The target is a thiamine-binding protein domain-containing protein from the TACK group of archaea, and the sequence used here may be just one domain of it. Its binding site combines a largely hydrophobic helix face with a neighboring strand whose backbone is open to pairing.

Target sequence: MAKMVVSLSVTPLGTGSTSLSKHVKKVTDIIRESGLRYRTGAGFTDIELDSYRQLADLLDKIEKTLVDMGVQRISYVVKIDRRIDKELFIEEKIARAEGI

Starting design, a minibinder of 94 residues: SYGHVLKGLSEDDRKGLVEILMFFLRNAAKSPDPQGVEVNDDYAVIIVKREGDKLKIYLIQKKKGDELELVKEVPASDFEAKAEEVKAVLEDIV

Folding the sequences together gives this model.
Amino acid sequence: MAKMVVSLSVTPLGTGSTSLSKHVKKVTDIIRESGLRYRTGAGFTDIELDSYRQLADLLDKIEKTLVDMGVQRISYVVKIDRRIDKELFIEEKIARAEGI
Amino acid sequence: SYGHVLKGLSEDDRKGLVEILMFFLRNAAKSPDPQGVEVNDDYAVIIVKREGDKLKIYLIQKKKGDELELVKEVPASDFEAKAEEVKAVLEDIV
Repeated sequence: MAKMVVSLSVTPLGTGSTSLSKHVKKVTDIIRESGLRYRTGAGFTDIELDSYRQLADLLDKIEKTLVDMGVQRISYVVKIDRRIDKELFIEEKIARAEGI
Repeated sequence: SYGHVLKGLSEDDRKGLVEILMFFLRNAAKSPDPQGVEVNDDYAVIIVKREGDKLKIYLIQKKKGDELELVKEVPASDFEAKAEEVKAVLEDIV
């Protein structure tokens, strides 16, 4: 049961390649293998999380993995949306935004 | 002194959020590329971001009129020297 939805964009930089697909795929694999519910969009991946500790651990793993692949510069853009009094689900946020 | 504007966090979760915010500020100090974190809950919005050569921490307290407050600003080049000072500010807020 998720207390927050996190919208995450991770952009590896300075790799000397115009192709970042292997890095982006690896980030997606990390999120998928975590067992968390997620939905990948065009610019961001939305993730359901229970705690900031969970998010910190996920980010640490993503960064370590990209650094181990030779990435020297990483841009992160993150929006964290948390409810204190109830659960927050990706599909409910999308439905409210779309009026359905 | 802000006195923990986000409510209902365990001590471990509060430390986790401070760690996340410091993680992003450290990355933002190393690169002028757009980087930012917005933390939104029922009581407050915390924003950490780089604007030009400055790292900035903003706060909106939703039950105190929703005004955007600049809480802390440091030159990106000074982040390593001022990291403990920045962390202390975040620990007071979170």

At the start, the binder's first helix laid I20, F23 and F24 against a target patch that included L55, A56, L59 and Y76. Its first strand used G36, E38 and N40 to pair with the target backbone from Y76 to R82. All structures and outcomes here were computed, and none was measured in a laboratory. Each round applied one or more swaps to the working design, the best binder up to that point, and was judged against it.

Round 1 swapped V to F at position 39, and predicted affinity fell sharply. This valine in the binder's first strand had only grazed target Y52 and I80. With phenylalanine, no reliable complex emerged, suggesting that light contact did not mean room for a ring.

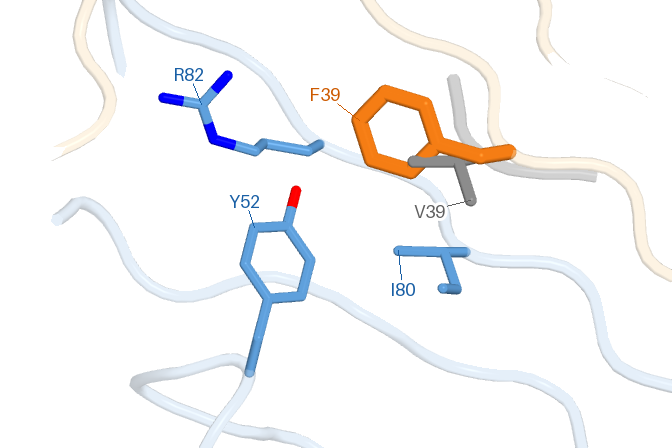
V to F at position 39 near target Y52, I80 and R82, with the old side chain gray, the new one orange and target residues blue. Here and below, any dashes link polar atoms that lie close in one sampled model; the description keeps to bonds found in a majority of the models.

Round 2 tried D to S at position 13, which the calculation disfavored. From the first helix, the aspartate had rested on target S51 and hydrogen-bonded to the backbone of Y52. The variant could not be placed with confidence. A carboxylate is a good partner for backbone NH groups, and the shorter, neutral serine may have been a poor substitute.

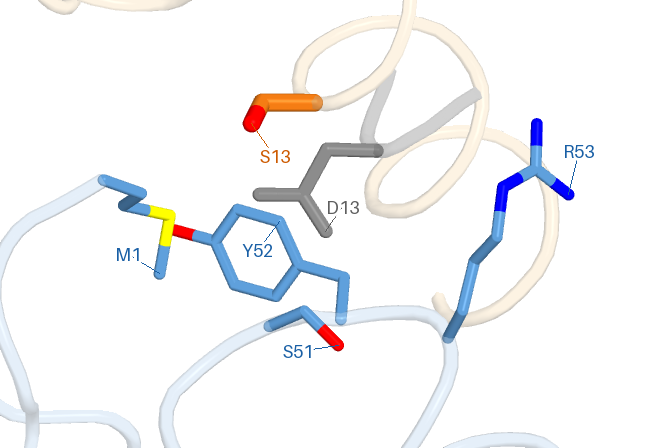
D to S at position 13, with target M1, S51, Y52 and R53.

In round 3, F to W at position 24 was predicted to be harmful. Phenylalanine had touched target L59, Y76 and V78, whereas tryptophan kept only Y76, adding a hydrogen bond to its backbone. Binder D33 lost its contacts with target L13 and R73, and binder P34 its bond to S75, so the larger ring may have displaced the nearby loop.

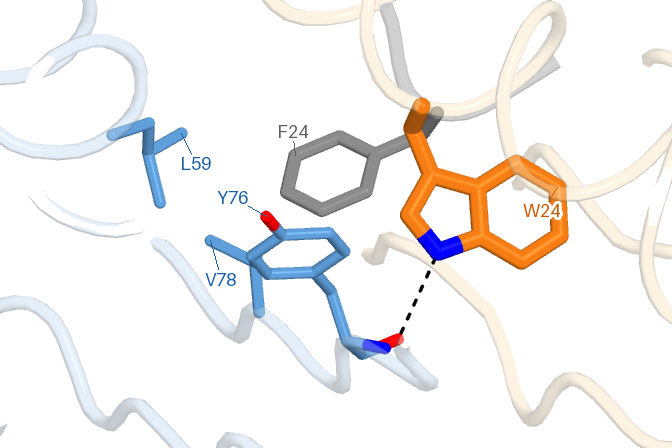
F to W at position 24, with target L59, Y76 and V78.

Round 4 swapped V to I at position 39, with a negative predicted effect. Isoleucine settled against target I80 but gave up valine's faint contact with Y52. Even one extra carbon seemed hard to accommodate beside the paired strands.

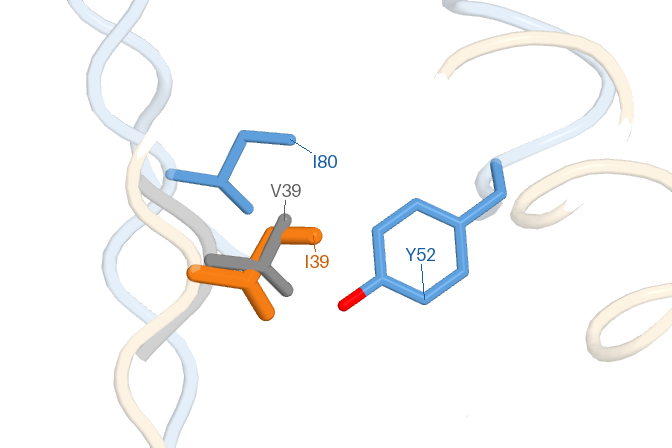
V to I at position 39, beside target Y52 and I80.

Round 5 swapped D to P at position 42, and predicted affinity rose sharply. In the loop after the first strand, aspartate had formed a salt bridge with target R83 and a hydrogen bond to the I84 backbone, but lay near the like charge of D85. Proline instead nestled against target R82, R83 and I84, while binder D41 gained a hydrogen bond to target Y52. A stiffer loop and less repulsion may both have contributed. This variant became the working design.

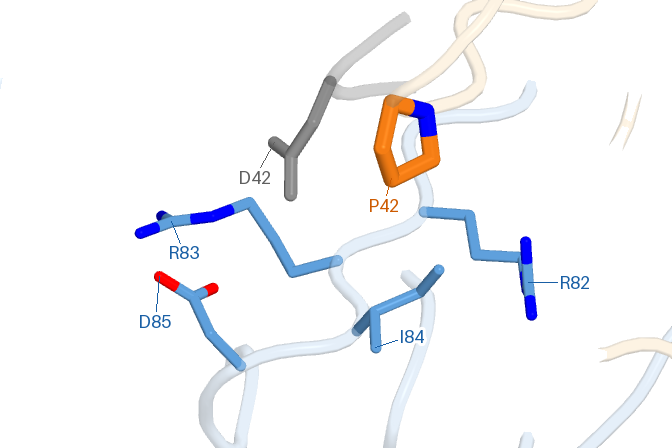
D to P at position 42, with target R82, R83, I84 and D85.

In round 6, V to I at position 37 left predicted affinity about level. Both side chains reached from the binder's strand to target V78, so the added bulk found no new partner. Binder F24 meanwhile lost its packing on target L59, Y76 and V78, at little apparent cost. Valine stayed.

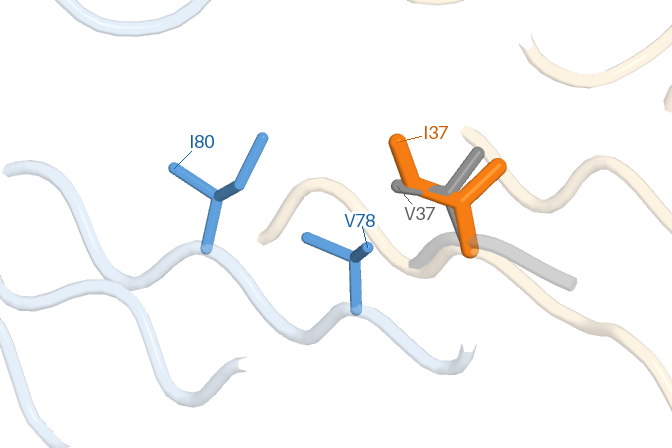
V to I at position 37, beside target V78 and I80.

Round 7 combined I to Y at position 20, V to W at position 37 and Y to E at position 43, a set strongly disfavored by the calculation. Binder I20 had fitted among target Y52, L55, A56 and L59, while V37 had met target V78 and Y43 target I84. No dependable bound structure remained. Large rings may have crowded the interface, but no single swap could be blamed.

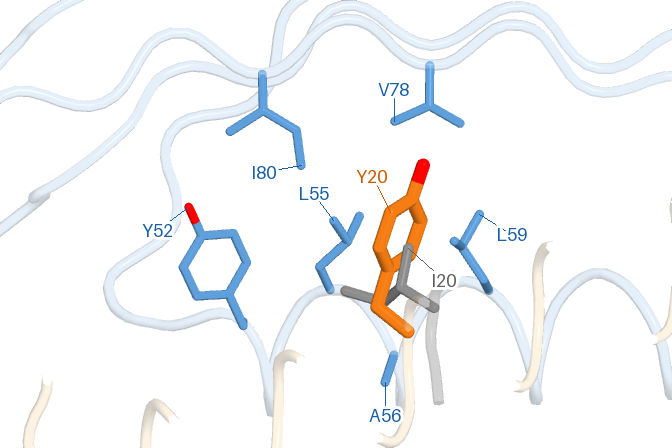
I to Y at position 20, with target Y52, L55, A56, L59, V78 and I80.

Round 8 tested Y to V at position 43, which was predicted to be harmless but no gain. The loop tyrosine had leaned on target I84, whereas valine made no lasting contact, and binder D41 lost its bond to target Y52. Neither interaction appeared essential. The working design kept tyrosine.

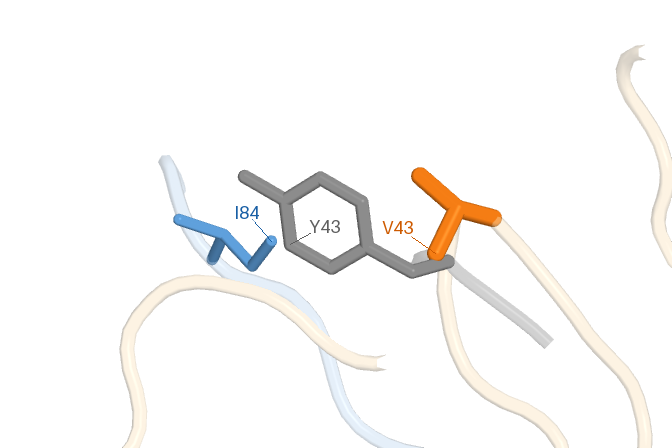
Y to V at position 43, near target I84.

In round 9, N to Q at position 40 had a large negative predicted effect. Both residues made the same backbone bonds to target I80 and R82. Farther away, binder D13 lost its bonds to the target Y52 and R53 backbone, and binder I20 left target L59, although new contacts formed with target M1 and I80. The longer side chain may have shifted how the helix sat, but its own contacts did not show why.

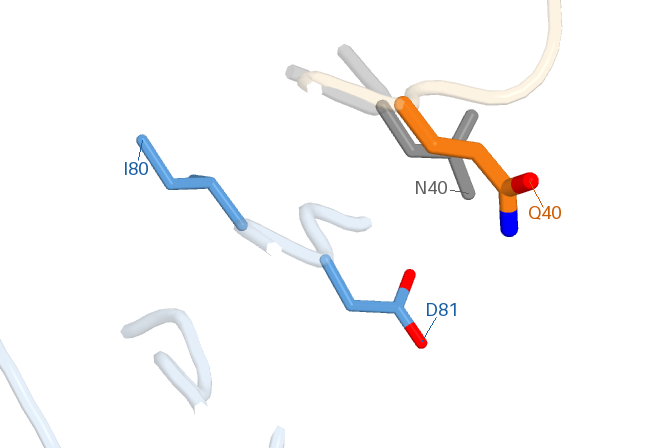
N to Q at position 40, with target I80 and D81.

Round 10 brought together N to M at position 27, V to I at position 39 and N to V at position 40, and predicted affinity fell steeply. In the helix, N27 had hydrogen-bonded to target E63 and touched Y76. In the strand, V39 had met target Y52, and N40 had paired with the target backbone. The variant gave no trustworthy pose. Methionine cannot replace an amide's hydrogen bonding, and isoleucine had been disfavored alone, but each swap's share was unknown.

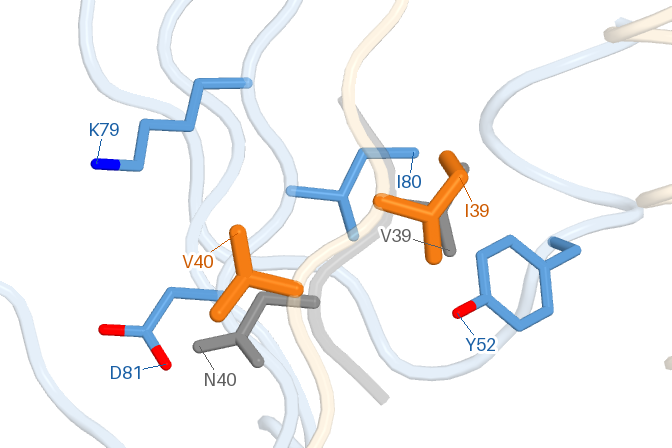
N to V at position 40 and V to I at position 39, with target Y52, K79, I80 and D81.

Round 11 swapped D to W at position 12, and the predicted effect was roughly neutral. The helix aspartate had lain against target R53, which tryptophan only brushed, and binder E38 lost a salt bridge to target K79. These contacts seemed dispensable, and the swap was not kept.

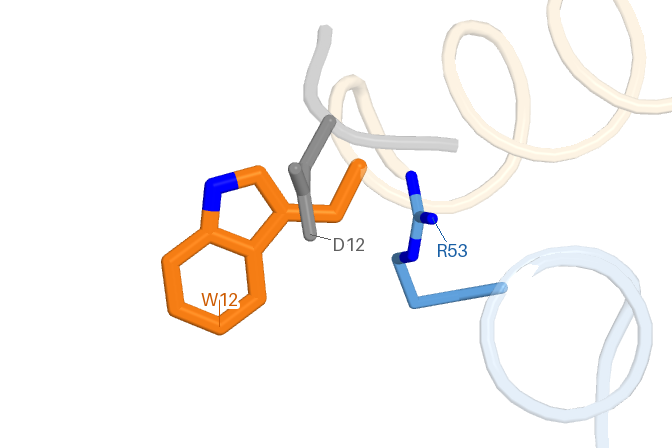
D to W at position 12, beside target R53.

Round 12 joined F to L at position 24, P to D at position 34 and E to D at position 51, together predicted to be harmful. Leucine held on to target Y76 and V78 but not L59. Binder position 34 kept its backbone bond to target S75, and binder position 51, in the second strand, had no stable target contact either way. Among other shifts, binder N27 traded its bond to target E63 for one to the I74 backbone. Losing proline may have loosened the loop, though the swaps were not tested separately.

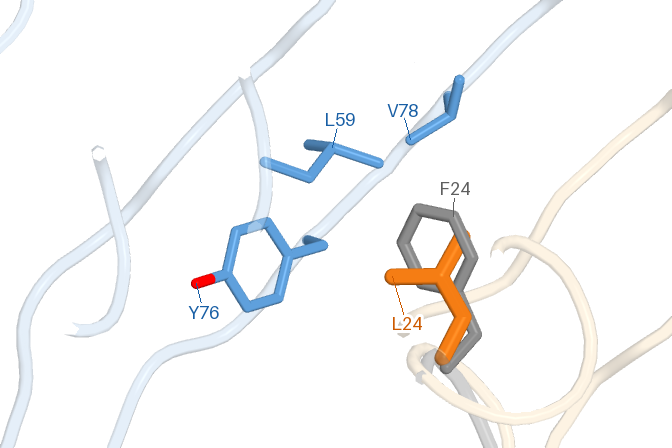
F to L at position 24, with target L59, Y76 and V78.

In round 13, P to Q at position 42 was heavily disfavored by the calculation. Of proline's partners, target R82, R83 and I84, glutamine retained only I84, and binder D13 lost its hold on target Y52 and R53. Because glutamine is also uncharged, proline's advantage over aspartate probably owed more to shape and rigidity than to charge removal.

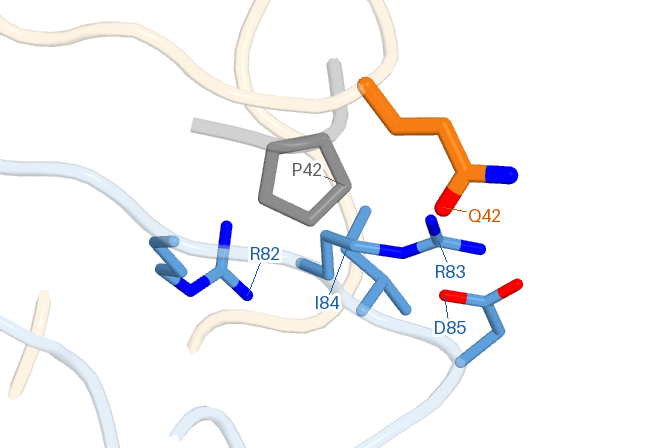
P to Q at position 42, with target R82, R83, I84 and D85.

Round 14 tried F to V at position 24, which was predicted to be helpful. Phenylalanine had pressed against target L59, Y76 and V78, while valine merely skimmed the latter two, so the contacts did not explain the gain. Relief of crowding would fit tryptophan's poor showing, with leucine's result clouded by its companion swaps. Valine entered the working design.

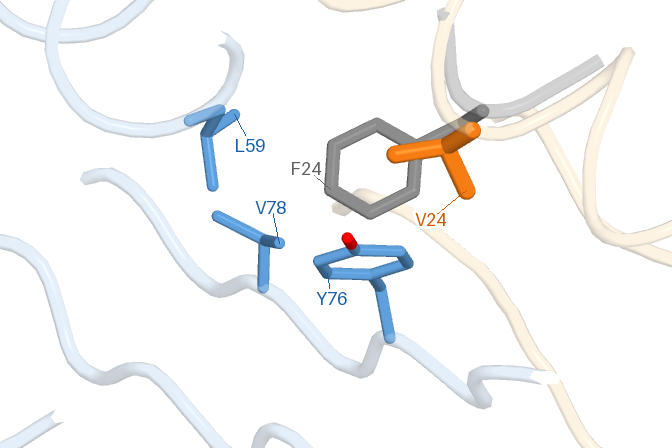
F to V at position 24, with target L59, Y76 and V78.

Round 15 swapped R to Y at position 26, with little change in predicted affinity. The helix arginine had formed a salt bridge with target E63, and tyrosine found no steady partner. Salt bridges open to water often contribute little, which may have applied here. Arginine remained.

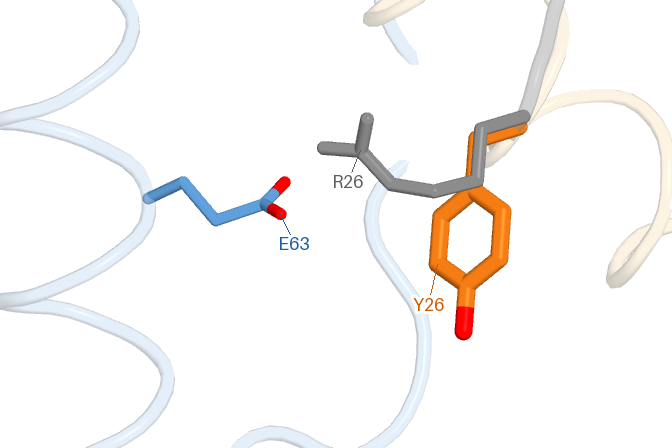
R to Y at position 26, near target E63.

Round 16 combined L to V at position 9, F to L at position 23 and E to T at position 38, and the predicted effect was positive. Each kept its target partners: Y52 for the loop valine, L59, E63 and Y76 for the helix leucine, and the V78 and I80 backbone for the strand threonine. Binder K7 gained a backbone bond to target R82, and binder V24 and N27 settled onto target Y76 and I74 respectively, while binder P34 lost its bond to target S75. Smaller side chains may have allowed a closer fit, and threonine suits strands, but the credit belonged to the set. All three were carried forward.

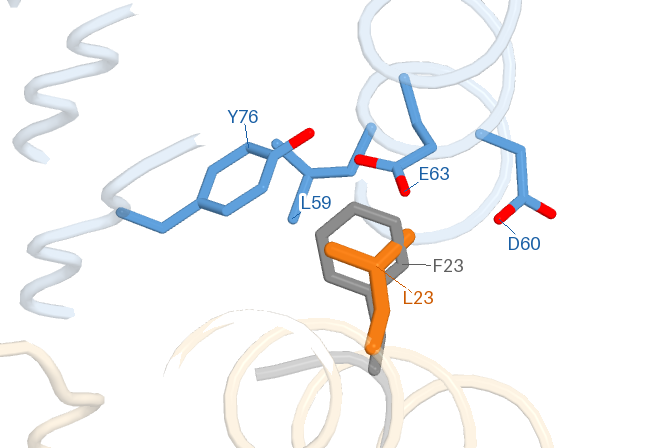
F to L at position 23, with target L59, D60, E63 and Y76.

In round 17, V to K at position 39 was predicted to be very harmful. Valine had touched only target Y52, whereas lysine hydrogen-bonded to it and also reached I80 and R82. That put a positive charge next to the target arginine, and binder D12, V24 and D33 each lost a contact. Repulsion may have compounded the size problem suggested by phenylalanine and isoleucine.

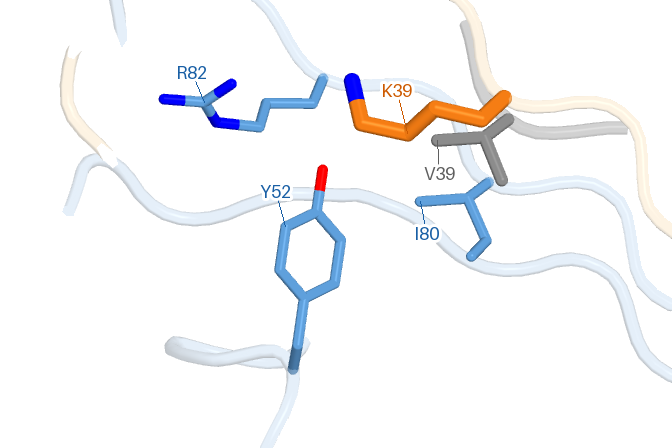
V to K at position 39, with target Y52, I80 and R82.

Round 18 tested Q to N at position 35, which the calculation neither favored nor disfavored. In the loop before the first strand, asparagine preserved the contact with target S75 and added a bond to the Y76 backbone. Nearby gains and losses may have canceled, as binder P34 regained its bond to target S75 while binder D33 lost its own. Glutamine was retained.

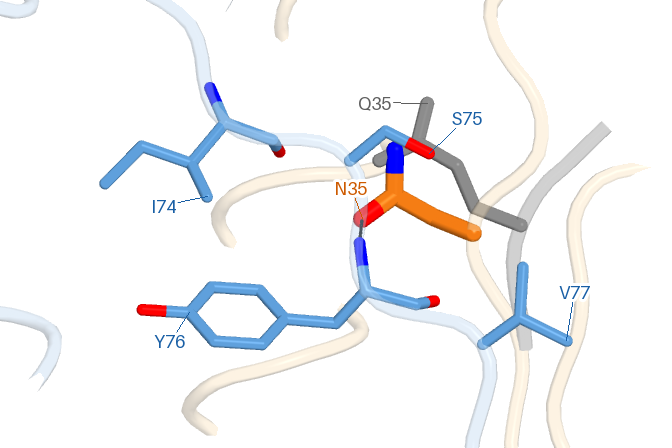
Q to N at position 35, with target I74, S75, Y76 and V77.

The best design overall came from round 16 and was strongly favored over the start by the calculation. It differed from the start by carrying V9, L23, V24, T38 and P42.

Final sequence: SYGHVLKGVSEDDRKGLVEILMLVLRNAAKSPDPQGVTVNDPYAVIIVKREGDKLKIYLIQKKKGDELELVKEVPASDFEAKAEEVKAVLEDIV

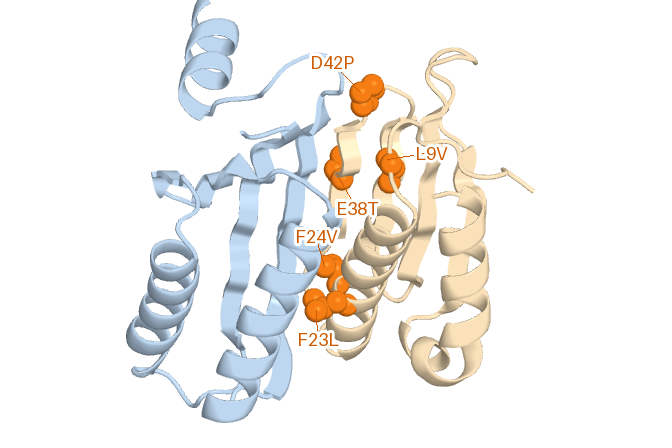
The final complex, with the target pale blue, the binder pale orange and side chains that differ from the start as orange spheres.

Against this target, the predictions favored a binder strand pairing through positions 36, 38 and 40 with the target backbone from Y76 to R82, with a compact valine at 39, asparagine at 40 and a rigid proline at 42. Alongside it, they favored a helix with aspartate at 13 to bond to the target backbone, and modest aliphatic side chains, I20, L23 and V24, over the patch around target L59 and Y76. Binder positions 12, 26, 35, 37 and 43 each tolerated the single swap tried. The predictions argued against added bulk at 24 or 39, positive charge near target R82, serine at 13 and glutamine at 40 or 42, and they did not reward extra contacts for their own sake.